Q: The target is a bacterial antibiotic biosynthesis monooxygenase, or possibly one domain of it: MFVRIYWGKTYPGSWDAIERSYRGLMAIEAPGLLGRLVTRDTNDPENLFTITFWADRQSVDDWEASRAYAETFAAALKPFIVGAQSVSLCEVKLADMAGLVRVAQARAGERPD

The starting binder is a nanobody: EVQLVESGGGLVQPGGSLRLSCAASGYTGSINTEGWYRQAPGKGREFVAAIFRWGFIAYADSVKGRFTISRDNSKNTVYLQMNSLRAEDTAVYYCAAVGFYDDSDDYWGQGTQVTVSS

The predicted pose of the binder on its target:
Amino acid sequence: MFVRIYWGKTYPGSWDAIERSYRGLMAIEAPGLLGRLVTRDTNDPENLFTITFWADRQSVDDWEASRAYAETFAAALKPFIVGAQSVSLCEVKLADMAGLVRVAQARAGERPD
Amino acid sequence: EVQLVESGGGLVQPGGSLRLSCAASGYTGSINTEGWYRQAPGKGREFVAAIFRWGFIAYADSVKGRFTISRDNSKNTVYLQMNSLRAEDTAVYYCAAVGFYDDSDDYWGQGTQVTVSS
């Protein structure tokens, strides 16, 4: 499993615009994509982190090379980024996700049917 | 290449209105977003408004409800209608065209001065 961590420095006062730009994109699927987080640094609101979880390295490479990525997520941020940005692609070596799984399973059991 | 020419800046009283225009030439299919940014003396440049190729429109919190961005495709021109102007809106306003791809250049106009003063 791989985690892609994007960091970008945003223009002041852009957060609501960024969130609205991304909201329509969160449902976009990609082969091997397991999940997405769009996060804001609590200590510096001009630091944005997007975090994606991937089944394998090839899925990340295919996604990053795609026109779908370029024309959606990359394009959605570009007007709001001052200039400083980075990407870290991390291989997961150790994981404890039991709490996340319990929360997700509890929400599934709470649906009225 | 893309060239951007801003116009419509000037001196206006508080509560007044101005319309900025950004005429573009040399457009390619690689431009995703057209927008307005501003810079007051001694401050960093800040985002004002943007219109995306797919029709999404974004505003900075400080201008929501007062400013309206629009595009006339037949003229390759982007407008910024600025209403209820305040002293804090005083800045040089820049038009920008932002490309889809990482290797695409962003294009900037030379700026137009907006001054809100009694």

Where do they meet?

A: All structures and outcomes here are computed, so any statement about binding reflects a predicted interface and no measurement. Numbering runs sequentially along each chain, not by an antibody scheme.

The site spans two helical stretches of the target, one carrying D16, R20 and S21 and the other running from about A70 to F80, plus a loop containing Y11. The nanobody's CDR1 and CDR2 lie against the target's A75, A76, P79 and F80, with CDR2 also reaching R20 and S21. Its framework covers the target's Y11, and CDR3 gathers around the target's K78.

Q: What does A58W do to the nanobody?

A: It is predicted to destabilize the complex severely. In CDR2, A58 rests its methyl group against the target's F80. With tryptophan there, the model finds no reliable binding arrangement, which suggests too little room for a double ring. The starting sequence remains the working design.

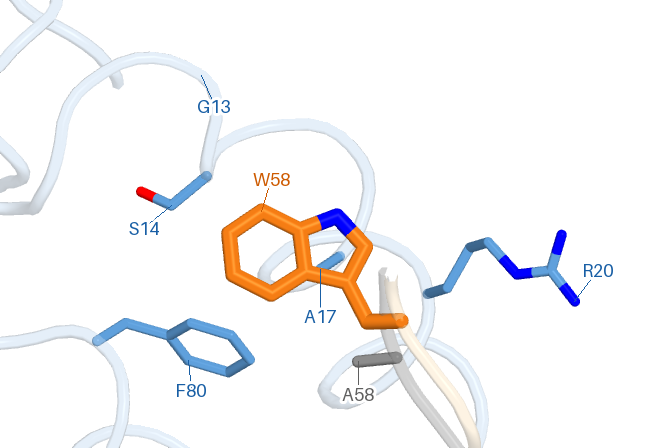
A58W near the target's G13, S14, A17, R20 and F80, with the old side chain in gray, the new one in orange and target residues in blue. Only one of the repeated predictions is pictured each time, with dashes for its possible hydrogen bonds; a bond that most other predictions lack is treated as absent in the text.

Q: And G99W, in CDR3?

A: The prediction is a less stable complex. G99 hydrogen-bonds through its backbone to the target's K78. Tryptophan has the same backbone groups, but its bulk may disturb the loop; the resulting placement is too uncertain to tell.

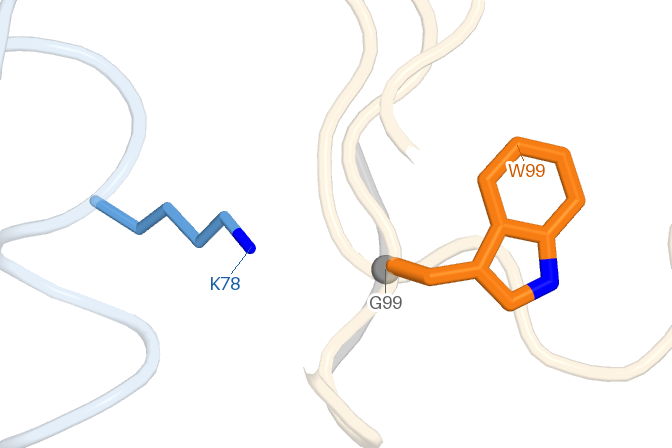
G99W beside the target's K78.

Q: How does F56W+D106Y fare?

A: This pair is predicted to destabilize the complex. The binder's F56 lies against the target's R20 and S21, and its D106 forms a salt bridge with the target's K78. One mutation enlarges the ring and the other removes the charge. No dependable structure emerges, and either could be responsible.

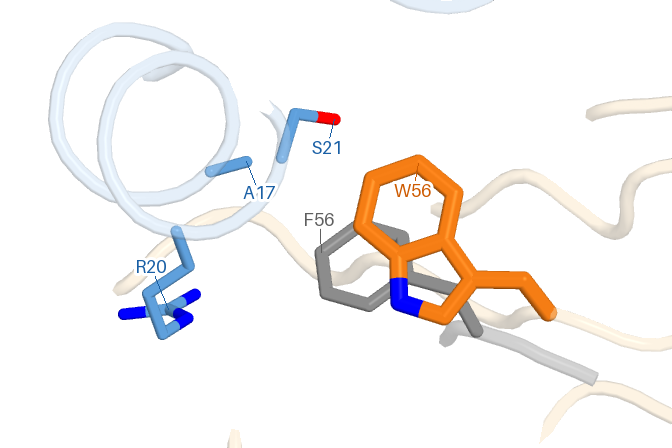
F56W with the target's A17, R20 and S21.

Q: What about W54N+A58W?

A: Predicted stability falls sharply, with no clear docking position. Asparagine removes the CDR2 ring that covers the target's A75, while tryptophan again replaces the methyl next to the target's F80. Since A58W alone is so damaging, this says little about W54N.

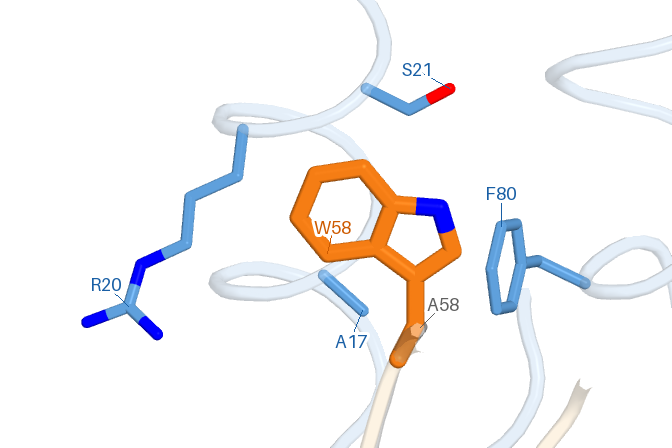
A58W with the target's A17, R20, S21 and F80.

Q: What happens with F52W+V98T?

A: Together they are predicted to destabilize the complex. F52, in CDR2, sits on a nonpolar patch formed by the target's A76, P79 and F80, and V98, in CDR3, leans on the target's K78. A larger ring might fit poorly, or threonine's hydroxyl might spoil a nonpolar contact, but the model is too unsure of the structure to distinguish these.

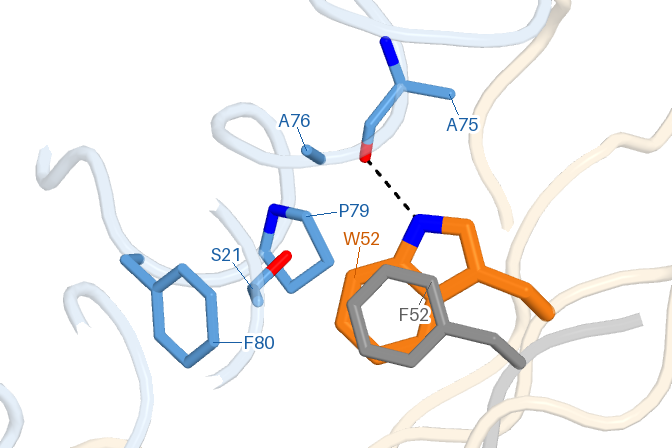
F52W among the target's S21, A75, A76, P79 and F80.

Q: What is the effect of T33D?

A: A large destabilization is predicted. T33, in CDR1, touches the ring of the target's P79, and with aspartate the nanobody has no well-defined placement. A likely reason is that the charged group must shed water beside a proline that offers nothing in return.

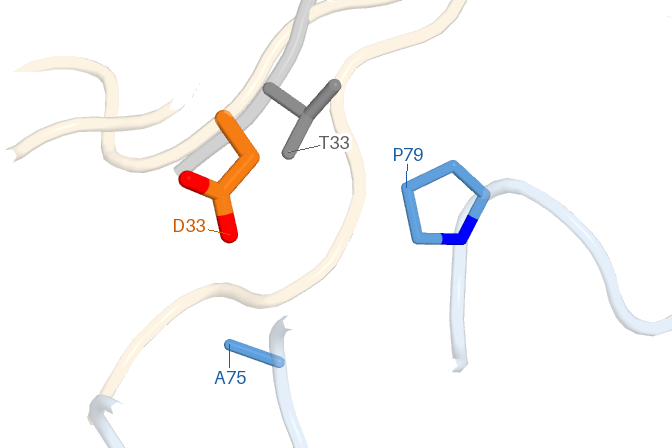
T33D near the target's A75 and P79.

Q: And G99Q+Y101R?

A: Predicted stability is essentially unchanged. Both CDR3 positions keep their backbone hydrogen bonds to the target's K78, so position 99 need not be glycine. The tyrosine's contact with the target's A70 disappears, while the binder's N32 and R45 gain packing against the target's A75 and Y11, respectively. These changes may offset each other. The working design is still the starting one.

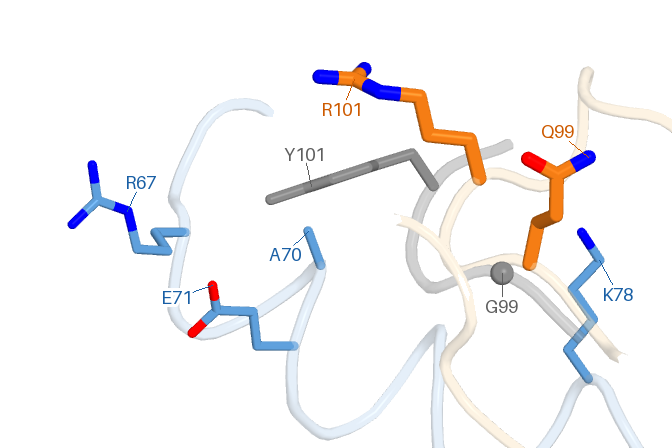
G99Q+Y101R with the target's R67, A70, E71 and K78.

Q: How about F52A+Y101N?

A: The complex is predicted to be much less stable, and no trustworthy arrangement is found. Alanine strips away the ring over the target's A76, P79 and F80, and asparagine removes the one on its A70. The first loss looks costlier, since the previous design tolerates losing Y101, but the two are not tested separately.

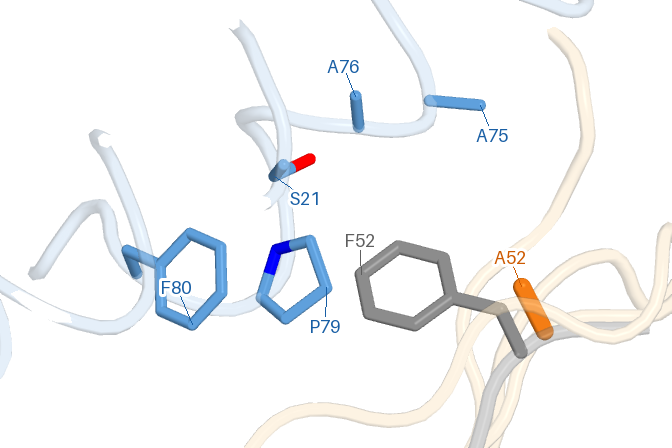
F52A with the target's S21, A75, A76, P79 and F80.

Q: What comes of F56L+D106H?

A: It is predicted to stabilize the complex greatly. Leucine keeps the contact with the target's R20 and S21 using a smaller, more flexible side chain. Histidine gives up the salt bridge to the target's K78, instead resting on P79 and hydrogen-bonding to its backbone.

The framework contacts shift too. The binder's E46 meets the target's P12, and its F47 trades packing on the target's Y11 for a backbone-to-backbone hydrogen bond with P12. The binder's N32 gains packing on the target's A75, while its A58 leaves the target's F80. The nanobody seems to settle differently, though neither mutation can take sole credit. This becomes the working design.

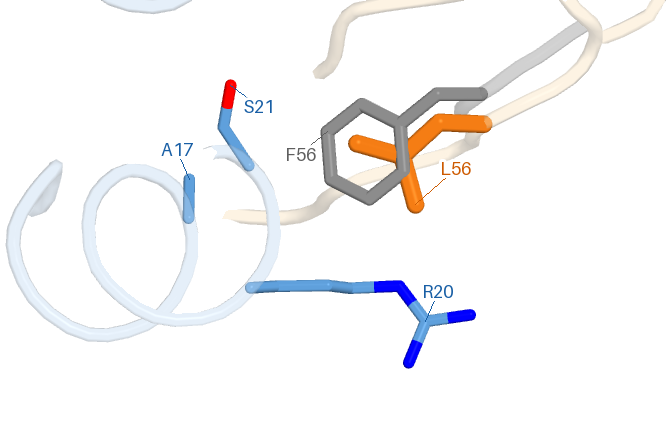
F56L against the target's A17, R20 and S21.

Q: On that working design, what does T33Y+Y59V+V98Y+S104Y do?

A: The set is predicted to destabilize the complex heavily. Tyrosines replace the binder's T33 and V98, both against the target's P79, and S104, whose backbone bonds to the target's K78. The binder's Y59 only grazes the target's A17. Crowding around the proline is plausible, but there is no reliable structure to confirm it.

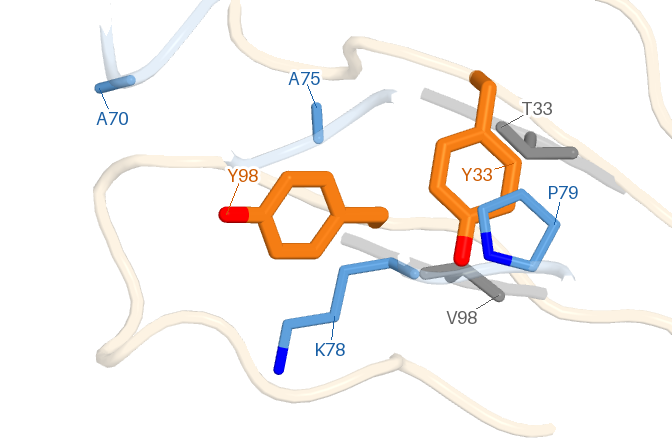
T33Y+V98Y with the target's A70, A75, K78 and P79.

Q: And V98R by itself?

A: Here the predicted loss of stability is large. The binder's V98 fits against the target's K78 and P79, and arginine leaves the docking unresolved. A long, positive side chain probably suits neither the close packing nor the neighboring lysine's charge.

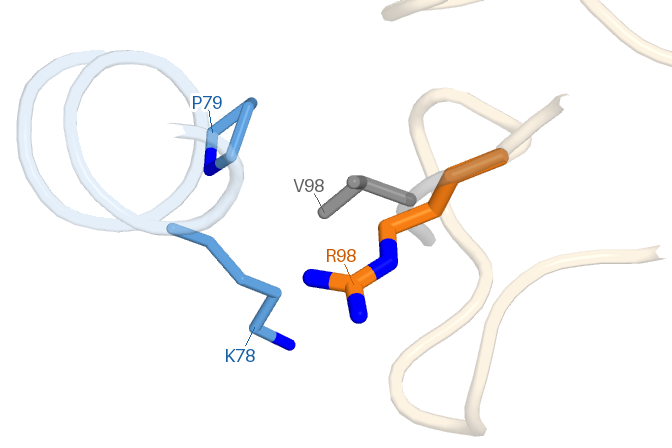
V98R beside the target's K78 and P79.

Q: What about N32I+W54F+D102T+S104D?

A: These are predicted to destabilize the complex markedly, leaving no credible model of it. The binder's N32 hydrogen-bonds to the backbone of the target's A75, which isoleucine's side chain cannot do. In the working design, W54 only brushes the target's E71 and A75, D102 brushes K78, and S104 bonds to K78 through its backbone. The asparagine's bond is one suspect among several.

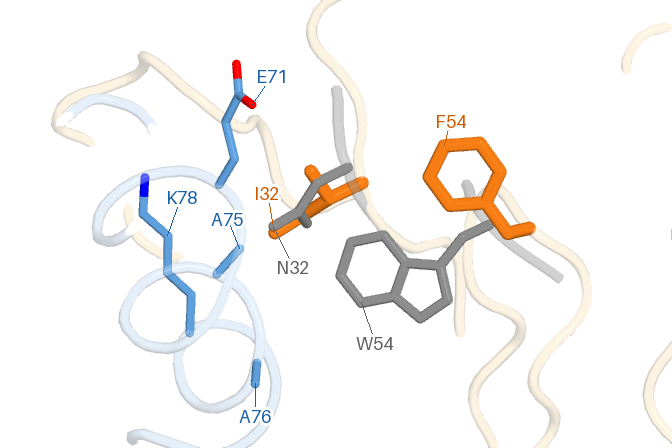
N32I+W54F with the target's E71, A75, A76 and K78.

Q: How does A58V turn out?

A: It is predicted to stabilize the complex. In the working design, the binder's A58 touches the target's A17. Valine keeps that contact and also reaches the target's R20 and F80, while the binder's W54 gains contact with the target's A76. The small branched side chain seems to fill a space that tryptophan would overfill. A58V joins the working design.

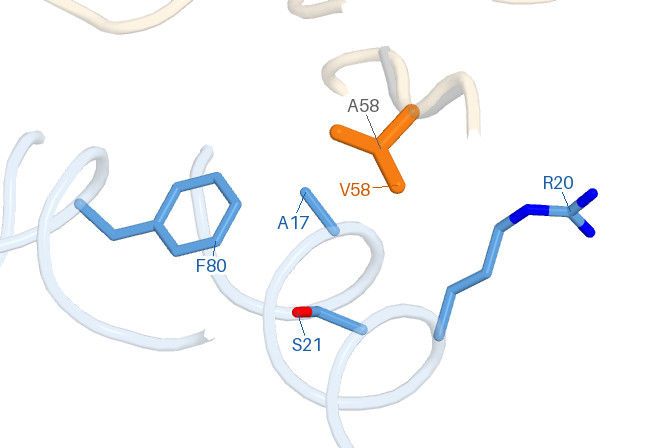
A58V among the target's A17, R20, S21 and F80.

Q: What does L56Y do?

A: The model predicts a steep drop in stability and cannot place the nanobody with confidence. The binder's L56 lies against the target's R20 and S21, where a rigid ring tipped with a hydroxyl may fit less easily. Phenylalanine is accommodated in the starting design, so rings are not excluded outright.

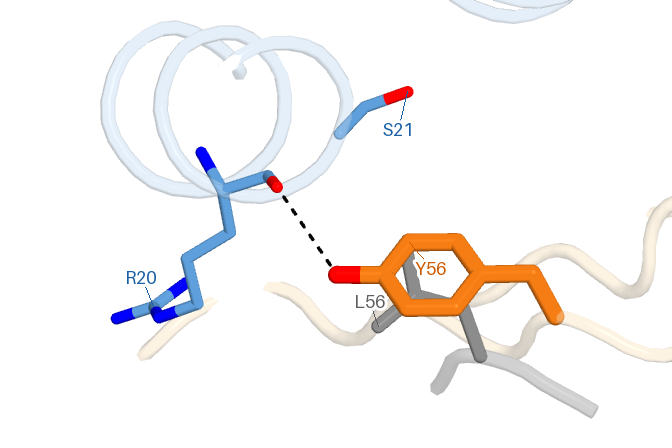
L56Y next to the target's R20 and S21.

Q: And F52Y+F100W+Y101L+S104Y?

A: The combination is predicted to destabilize the complex. The binder's Y52 keeps phenylalanine's contacts and adds a hydrogen bond to the backbone of the target's A76. W100 still covers the target's E71 and A75, and Y104 gains packing on its K78 and Q85. However, L101 loses the target's A70 and only skims K78, and the binder's W54 lets go of A76. With both gains and losses, the contacts do not clearly explain the result.

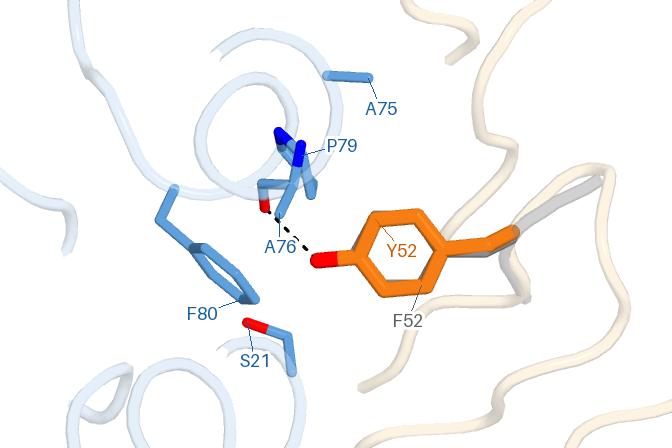
F52Y with the target's S21, A75, A76, P79 and F80.

Q: What is the outcome of F52L+V58Y+Y59N+D105F?

A: A far less stable complex is predicted, with no settled binding position. The binder loses its ring at 52 and gains one at 58, both next to the target's F80. Its Y59 and D105 have only glancing contact with the target's A17 and V82. Crowding at 58 would match the A58W result, though it is not isolated here.

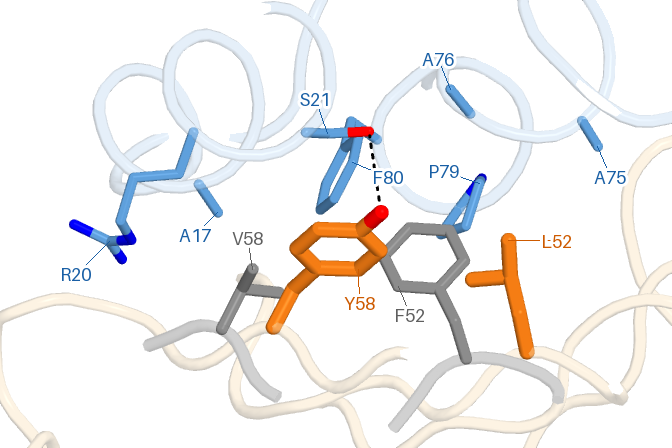
F52L+V58Y with the target's A17, R20, S21, A75, A76, P79 and F80.

Q: How about T33L+F100Y+D102N+D105E?

A: This is predicted to destabilize the complex substantially. The binder's L33 stays on the target's P79, and Y100 keeps the target's A75 but loses E71. Positions 99 and 102 both lose their backbone hydrogen bonds to the target's K78, which N102 and E105 merely graze. The binder's W54 also leaves the target's A76. A looser CDR3 hold on the lysine may explain the decline.

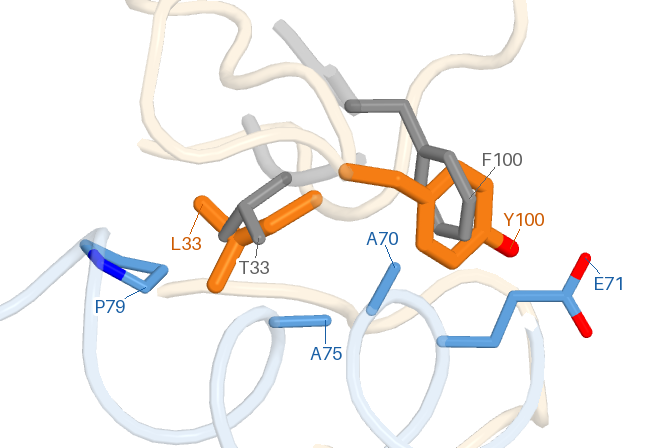
T33L+F100Y with the target's A70, E71, A75 and P79.

Q: What about T33A+G99R+F100I+S104D?

A: The four together are predicted to stabilize the complex. The binder's A33 makes lighter contact with the target's P79 than threonine does, and R99 preserves the backbone bond to the target's K78. I100 lies on the target's A70, where phenylalanine covers E71 and A75. D104 comes just within reach of K78, possibly adding some charge attraction, and the binder's R45 gains contact with the target's Y11. No single cause stands out, and all four enter the working design.

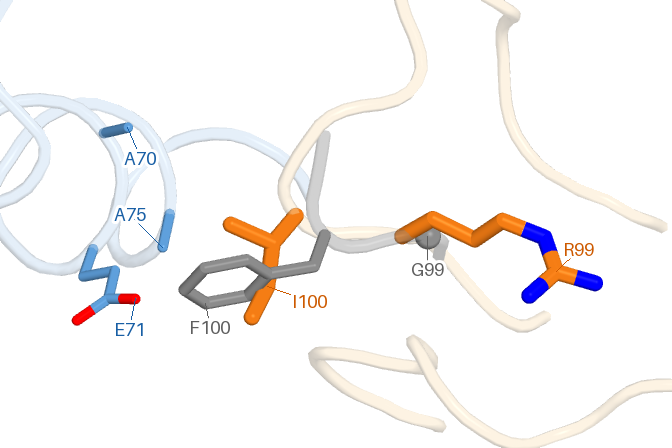
G99R+F100I with the target's A70, E71 and A75.

Q: And V58F?

A: It is predicted to destabilize the complex strongly. Phenylalanine keeps valine's contacts with the target's A17, R20 and F80 and adds S21. But the binder's F52 loses S21, and its W54 loses the target's A75 and A76. The ring appears to wedge the rest of CDR2 away, gaining contact at its neighbors' expense. Valine stays.

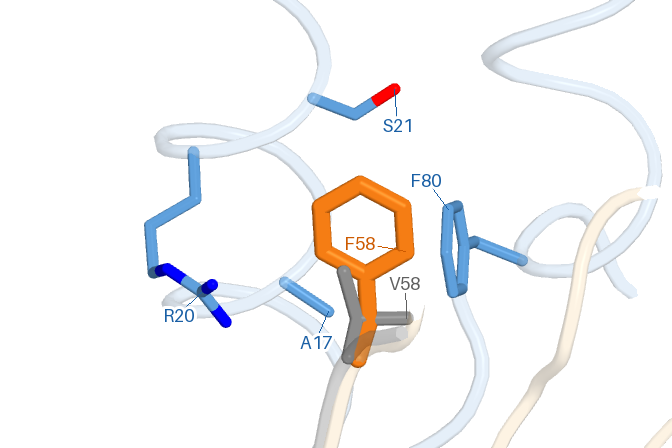
V58F among the target's A17, R20, S21 and F80.

Q: Which design is best overall?

A: The one carrying T33A+F56L+A58V+G99R+F100I+S104D+D106H. Its interface is modelled with confidence, and its complex is predicted to be far more stable than the starting one: EVQLVESGGGLVQPGGSLRLSCAASGYTGSINAEGWYRQAPGKGREFVAAIFRWGLIVYADSVKGRFTISRDNSKNTVYLQMNSLRAEDTAVYYCAAVRIYDDDDHYWGQGTQVTVSS

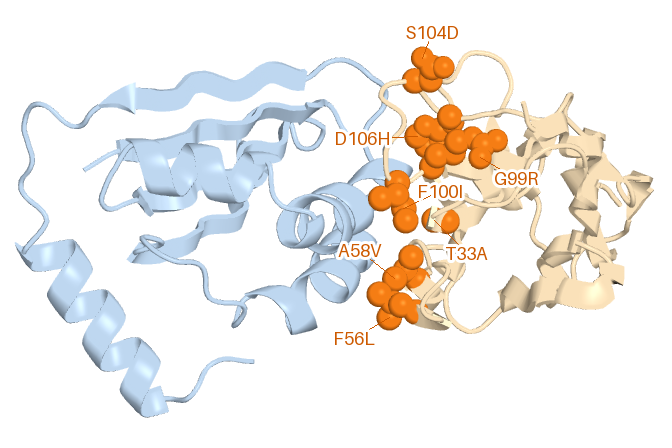
The whole final complex, with the target in pale blue, the binder in pale orange and side chains that differ from the start as orange spheres.

Q: So what does this target want from a binder?

A: The predictions favor closely fitted nonpolar side chains around the target's A17, R20, A76, P79 and F80. On the binder, that means valine at 58, leucine at 56 and phenylalanine at 52, although 52 is only ever varied alongside other positions. W54 covers the target's A75 and A76, and the framework's Y37, R45, E46, F47 and W108 meet the loop around the target's Y11 and P12.

Hydrogen bonds involving backbone atoms frame this packing. The binder's N32 reaches the target's A75, its Y37 and H106 reach P79, and its CDR3 backbone holds K78 at positions 99 and 102. The best design does without the original salt bridge from 106. Near the target's P79, the predictions favor small, uncharged binder residues: alanine or threonine at 33 and valine at 98.

The substitutions to avoid on the binder are aromatic rings at 58, tyrosine at 56, aspartate at 33, arginine at 98 and tryptophan at 99. At 58 especially, the predictions favor just enough bulk to fill the space without displacing neighboring contacts.